# Substitutions in a nanobody against an ArnR1-like protein

The target, an ArnR1-like winged helix-turn-helix domain-containing protein from Nitrososphaera: MKNRSRMDIASAMLEIAQGGAIKTRIMYSAFISFPQLKEYLEILVDRGMLEYAPKEGVYRTTESGRRFLKTYKEVGQTLYPKESKITKITATTTTTTAAGLH

The starting nanobody: EVQLVESGGGVVQPGGSLRLSCAASGFTSGKGFMYWYRQAAGIERELIASISRGGRASYVDSVKGRFTISRDNSENTMYLQMNSLRAEDTGLYYCAKDDYDSGGIPNDNDPADYWGQGTLVTVSS

The predicted pose of the binder on its target:
């Protein structure tokens, strides 16, 4: 199964749109279909996480969307630490020494 | 089969008000952004307002504070309340809509999947 969660897709789109992005850039960079793009753009705008800027023709991540991204990244790092496992092994060896120091 | 029909255009004095309607029919769902565009004679169509299904609206600066877009999802109808009308607001006003189910290839120059035929607004002194 190659399906991402809805939160994964939403987070990818919010990341791409932080500086403003046209919808085709969001679609291709987030690796989603055109129907998914249309659906998620509307959901994220309705939730106040994206805003549409008609003059520029772009979608831009709001402050609320940026807060969601920060929280999502922190949860992901807690659950799925990529380099932290290697760092944790190194830090556990160093931390075992450090834990002895208190 | 799918249709967007604008109504409510007419002649109004500067400073006056009009309310445009756009009735949507033949769509399988009420999902998708709806839009108002306008086109003055000799000028390209310009997007002036958009609204999501949940009611989140966006406006260009030239109409912000004077125009209000709204939508009634139970009637599949979108509205544009135009207040403090000016001579430069004269033009054809088009309703447009996205449709998630229509598919196709995205086009950043044409954000909407479906278009109405327009309703004429004339602001004359």
């Amino acid at each position: 199964m190659k399906n991402r969660s809805r939160m994964d897709i939403a987070s990818a789109m919010l990341e791409i749109a932080q500086g403003g992005a046209i919808k085709t850039r969001i679609m291709y960079s987030a690796f989603i279909s055109f129907p998914q793009l249309k659906e998620y753009l509307e959901i994220l705008v309705d939730r106040g996480m994206l805003e549409y800027a008609p003059k520029e023709g772009v979608y831009r991540t709001t402050e609320s969307g940026r807060r969601f991204l920060k929280t999502y990244k922190e949860v992901g790092q807690t659950l799925y630490p990529k380099e932290s496992k290697i760092t944790k092994i190194t830090a556990t060896t160093t931390t075992t020494t450090a834990a002895g120091l208190h | 089969e799918v249709q967007l029909v604008e109504s409510g255009g007419g002649v109004v004095q500067p400073g006056g008000s009009l309310r445009l309607s756009c009735a949507a029919s033949g769509f399988t769902s009420g999902k998708g952004f709806m839009y108002w565009y306008r086109q003055a004679a000799g000028i390209e169509r310009e997007l002036i307002a958009s609204i999501s299904r949940g009611g989140r609206a966006s406006y260009v600066d030239s109409v912000k504070g004077r125009f209000t877009i709204s939508r009634d999802n139970s009637e599949n109808t979108m509205y544009l309340q135009m207040n403090s009308l000016r001579a430069e607001d004269t033009g054809l006003y088009y309703c447009a809509k996205d449709d998630y189910d229509s598919g196709g290839i995205p086009n950043d120059n044409d954000p909407a999947d479906y278009w109405g035929q327009g309703t004429l607004v004339t602001v004359s002194s």

The site centres on a target helix bearing K38, the acidic E39, E42 and D46, and the hydrophobic L41 and V45. The binder's CDR1 lies against this helix, CDR2 extends to target Y52 and P54, and CDR3 reaches target T24, M27 and F34. Numbering is sequential along each chain.

All structures and outcomes here are computer predictions, not measurements. Each step modifies the baseline, the best design so far.

## Step 1: P106→A

Q: What happens when P106→A trims a CDR3 proline?

A: The substitution is predicted to be harmless, and the baseline stays. Alanine loses target T24 but still rests against M27 and F34, suggesting that the ring is dispensable here.

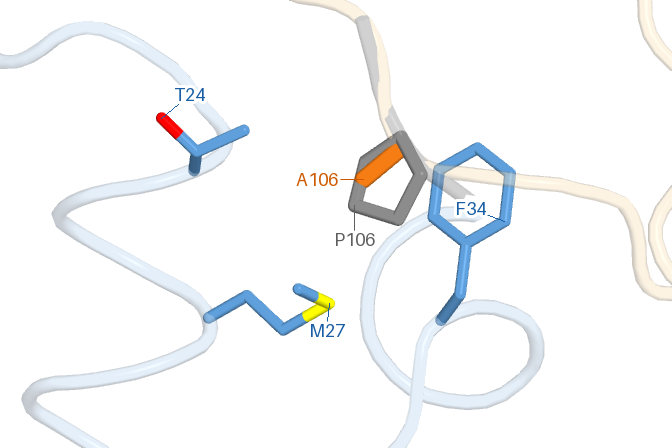
P106→A, with the old side chain gray, the new one orange, and target T24, M27 and F34 blue. Dashes in these pictures mark polar contacts in a single prediction; the text goes by what most predictions agree on, which may be fewer bonds.

## Step 2: Y100→P

Q: How does Y100→P fare in CDR3?

A: It ranks higher and becomes the baseline. Tyrosine hydrogen-bonds to target E42 and the K38 backbone, whereas proline simply nestles against K38 and E39. Lost bonds hardly explain a gain, but proline may stiffen the loop in a useful shape.

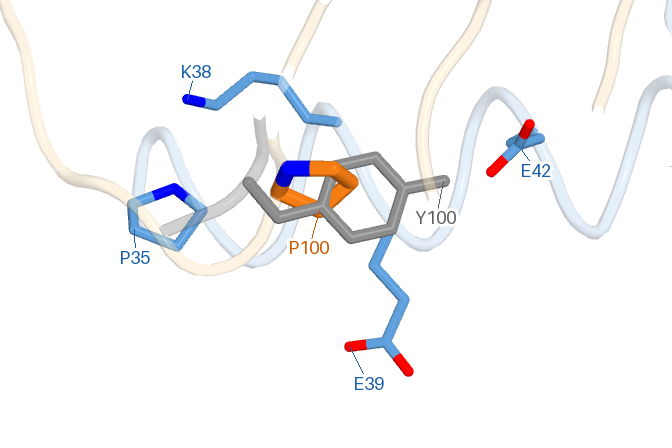
Y100→P beside target P35, K38, E39 and E42.

## Step 3: P100→E

Q: What if P100→E puts an acid there?

A: The design ranks far lower. Glutamate only grazes target K38, which loses its salt bridge to binder D113. Added flexibility and repulsion from the target's nearby acids may both contribute.

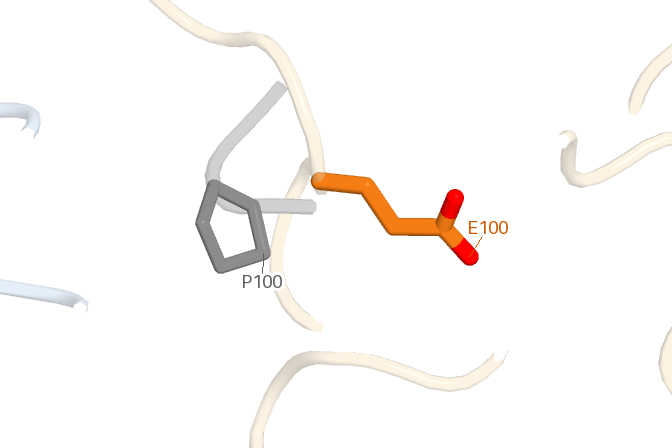
P100→E, with the old binder superimposed on the new pose.

## Step 4: K31→Y + P100→Y

Q: How do the tyrosines of K31→Y + P100→Y compare with the baseline?

A: Together they are predicted to be harmful. In CDR1, Y31 remains as peripheral as the lysine. Binder Y100 regains its hydrogen bond to target E42, but as step 2 suggests, that may not compensate for losing proline.

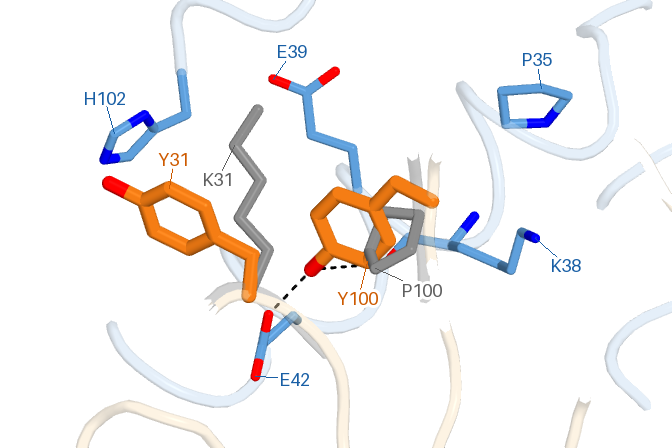
K31→Y + P100→Y near target K38, E39 and E42.

## Step 5: G32→M

Q: What follows when G32→M adds a side chain in CDR1?

A: This is predicted to be severely damaging. Glycine's backbone hydrogen-bonds to target E42, while the methionine variant cannot be placed reliably. The loop may need glycine's small size or unusual backbone angles.

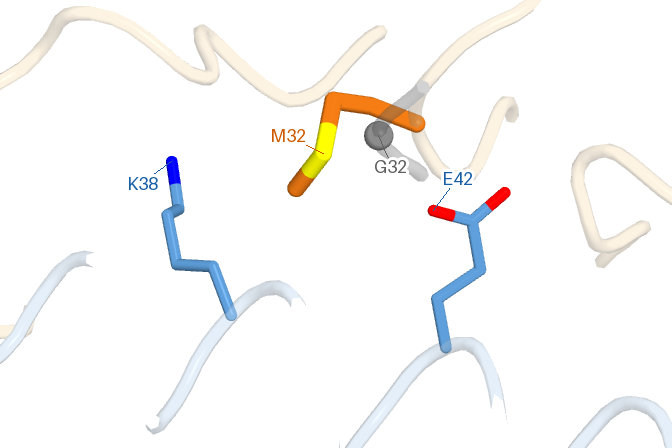
G32→M beside target K38 and E42.

## Step 6: K31→D + D108→T

Q: Where does K31→D + D108→T rank?

A: It ranks far lower, with no dependable binding arrangement. The pair puts an acid near target E39 and E42 and removes CDR3's D108, which contacts target I22 and hydrogen-bonds to T24. Either change could be responsible.

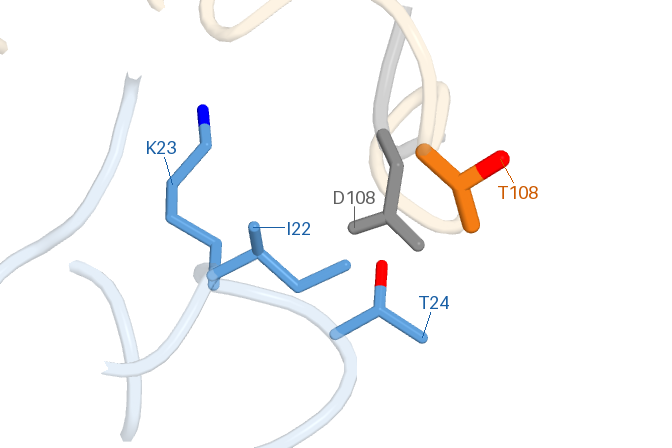
D108→T beside target I22, K23 and T24.

## Step 7: R56→Y + N107→V

Q: What does R56→Y + N107→V do across CDR2 and CDR3?

A: The combination is predicted to be damaging. Tyrosine keeps arginine's contact with target V45 but loses D46, whose charge complements arginine. Binder position 107 stays marginal, though neighbouring D108 loses its bond to the target T24 backbone. The effects cannot be separated.

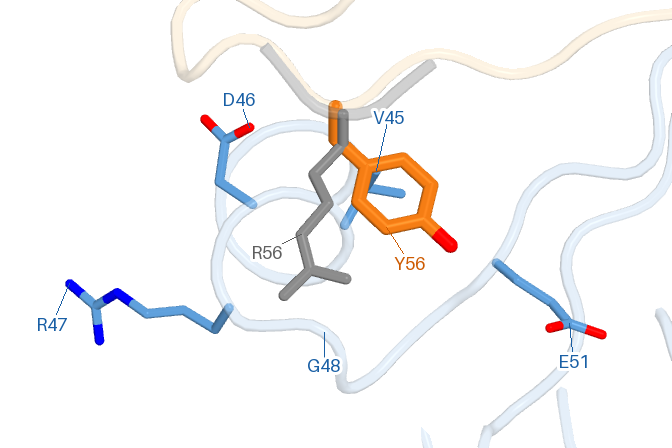
R56→Y near target V45, D46 and R47.

## Step 8: Y59→F

Q: Does removing a CDR2 hydroxyl through Y59→F matter?

A: The change is predicted to be tolerated but is not kept. Either ring only brushes target P54, so the hydroxyl seems to contribute little.

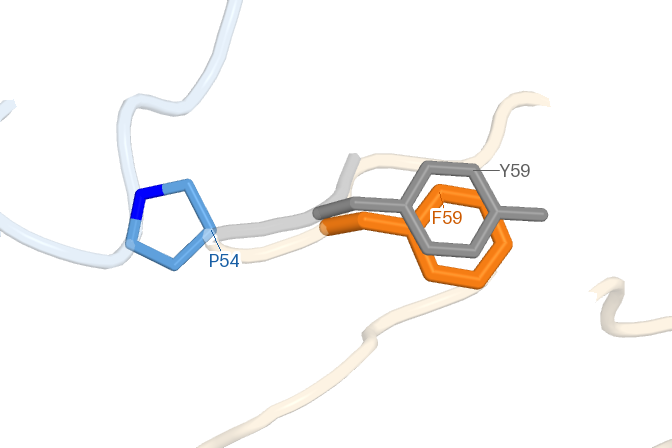
Binder Y59→F beside target P54.

## Step 9: K31→R + I105→E

Q: What comes of K31→R + I105→E?

A: The pair is predicted to be advantageous, and both enter the baseline. Where lysine skims target E39 and E42, arginine forms a salt bridge with E39. Binder position 105 stays at the fringe of target F34. The bridge is a plausible cause, although arginine is not tested alone.

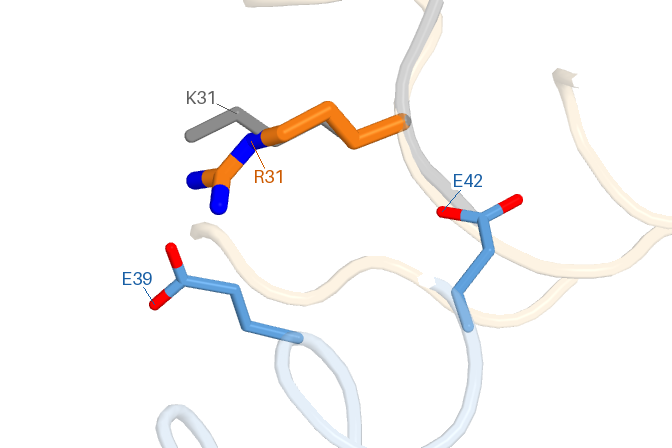
K31→R with target E39 and E42.

## Step 10: S50→R + R53→Y

Q: How does the design respond to S50→R + R53→Y in CDR2?

A: It ranks higher, and both are carried forward. Serine contacts target Y52, while the longer arginine also reaches target Y59 and hydrogen-bonds to it. Binder Y53 retains the backbone bond to target E42 and adds packing there. Together these apparently outweigh the contacts that binder L47 and S58 lose with target Y52.

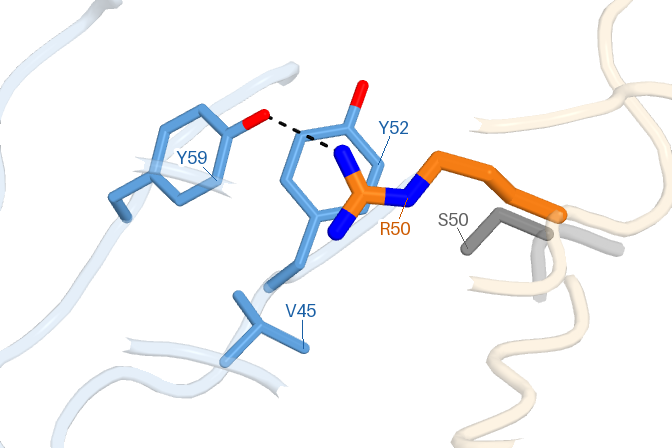
S50→R among target V45, Y52 and Y59.

## Step 11: G32→S + P106→L

Q: What about the larger side chains of G32→S + P106→L?

A: They are predicted to be very harmful. Leucine adds contact with target K23, but binder positions 32 and 33 lose their backbone bonds to target E42. Step 5 makes glycine's removal the likelier cause, without proving it.

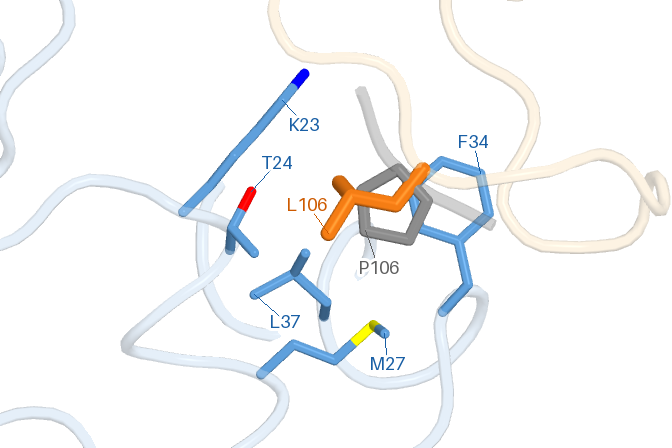
P106→L among target K23, T24, M27 and F34.

## Step 12: P100→Y + D108→H

Q: How does P100→Y + D108→H play out in CDR3?

A: The variant ranks lower. Histidine has no lasting target contact to replace aspartate's hydrogen bond with target T24. Tyrosine's backbone bonds to target K38, but binder F33 disengages from target E42. Both substitutions may carry a cost.

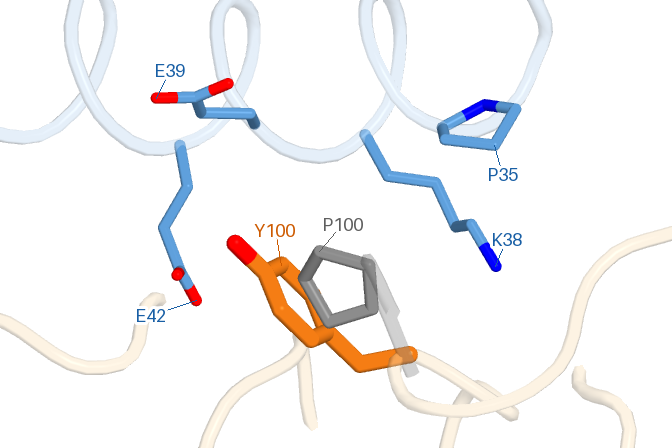
P100→Y beside target P35, K38, E39 and E42.

## Step 13: P100→A

Q: What does the small, nonpolar replacement P100→A do?

A: It is predicted to be harmful. Alanine only grazes target P35 and K38, giving up proline's snug fit against K38 and E39. Being compact is apparently not enough here.

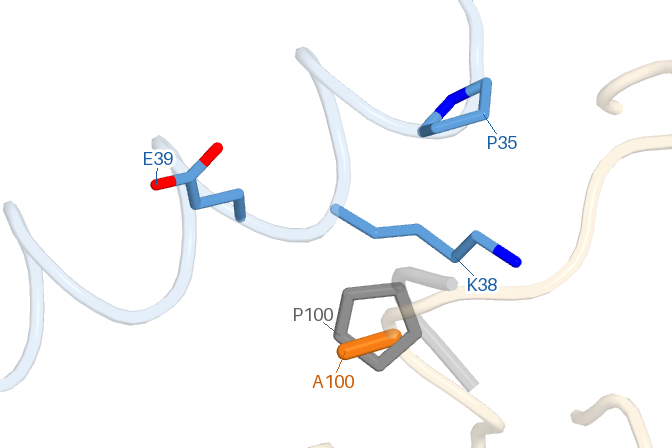
P100→A near target P35, K38 and E39.

## Step 14: Y59→I + P100→Y

Q: Where does Y59→I + P100→Y leave the binder?

A: It ranks below the baseline. Isoleucine, like tyrosine, hardly reaches target P54. Binder Y100 adds a backbone bond to target K38, while binder F33 loses its own to target E42. Earlier steps point to proline's loss as the probable cause.

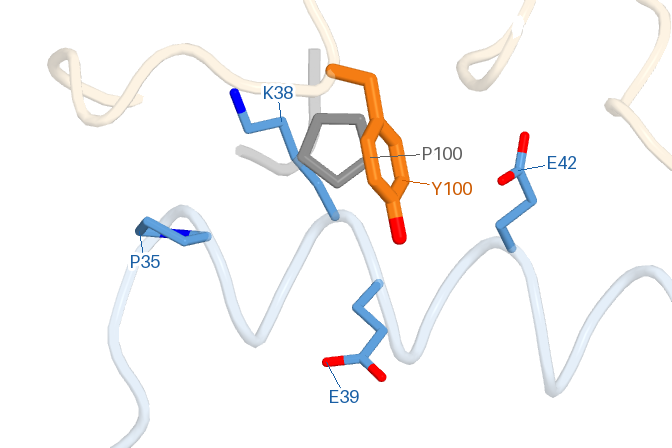
P100→Y with target K38, E39 and E42.

## Step 15: S58→D + P111→S

Q: What is the effect of S58→D + P111→S?

A: The pair is predicted to be harmless, leaving the baseline unchanged. In CDR2, aspartate keeps target P54 and adds contact with Y52. In CDR3, serine loses proline's backbone bond to target K23. Gain and loss may cancel.

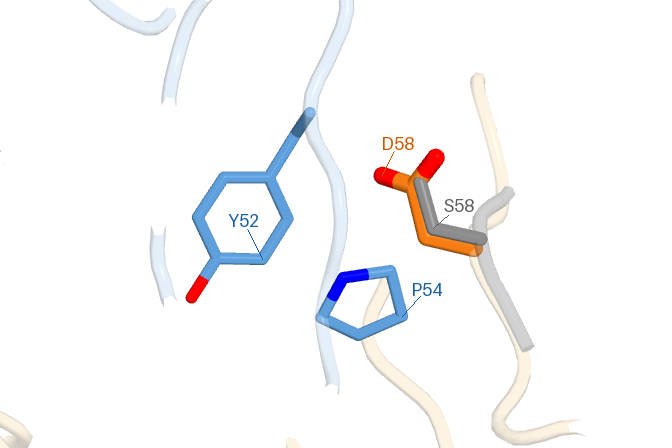
S58→D beside target Y52 and P54.

## Step 16: G104→V

Q: How does G104→V, replacing a CDR3 glycine, fare?

A: It ranks about level and is not adopted. Glycine merely brushes target F34, whereas valine's backbone bonds to target K38. Binder S102 loses its own backbone bond to that lysine, suggesting an even exchange.

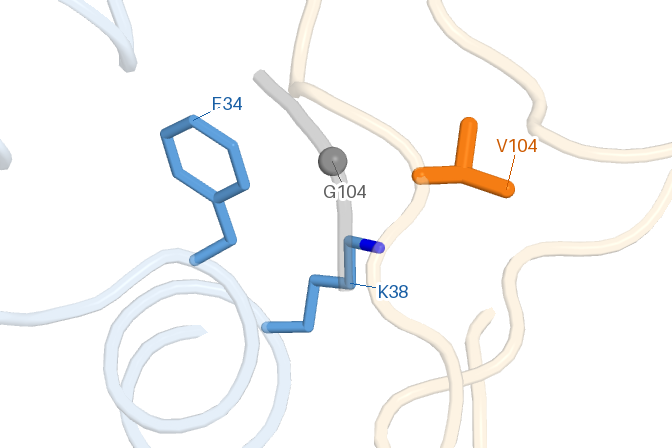
G104→V near target F34 and K38.

## The resulting design

The best design comes from step 10 and ranks far higher than the start, with a confidently predicted interface. It carries K31→R + S50→R + R53→Y + Y100→P + I105→E.

Its sequence: EVQLVESGGGVVQPGGSLRLSCAASGFTSGRGFMYWYRQAAGIERELIARISYGGRASYVDSVKGRFTISRDNSENTMYLQMNSLRAEDTGLYYCAKDDPDSGGEPNDNDPADYWGQGTLVTVSS

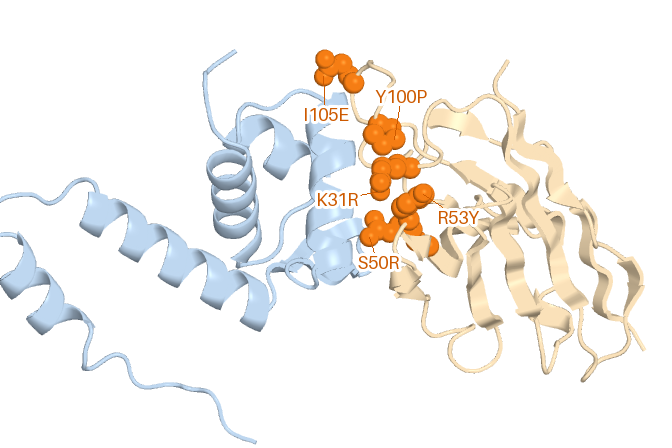
The whole complex, with the target pale blue, the binder pale orange, and substituted side chains as orange spheres.

## What this target wants

Along the target's central helix, the predictions favor close backbone contact. Binder G32, F33 and Y53 bond through their backbones to target E42, and the F33 ring covers target L41 and V45. Proline is the preferred residue tried at binder position 100, while acidic D113 pairs with target K38.

On the flanks, they favor a long hydrogen-bond donor, binder R50, against target Y52 and Y59, and a short acceptor, binder D108, at target T24. Proline or alanine at binder position 106 suits target M27 and F34. Binder R31 may complement the acidic helix, although its salt bridge is not among the final model's contacts. The rankings supporting R31, R50, Y53 and D108 all come from paired substitutions.

The predictions argue against replacing binder G32 or P100, especially with an acid at 100, and more tentatively against giving up D108 or R56.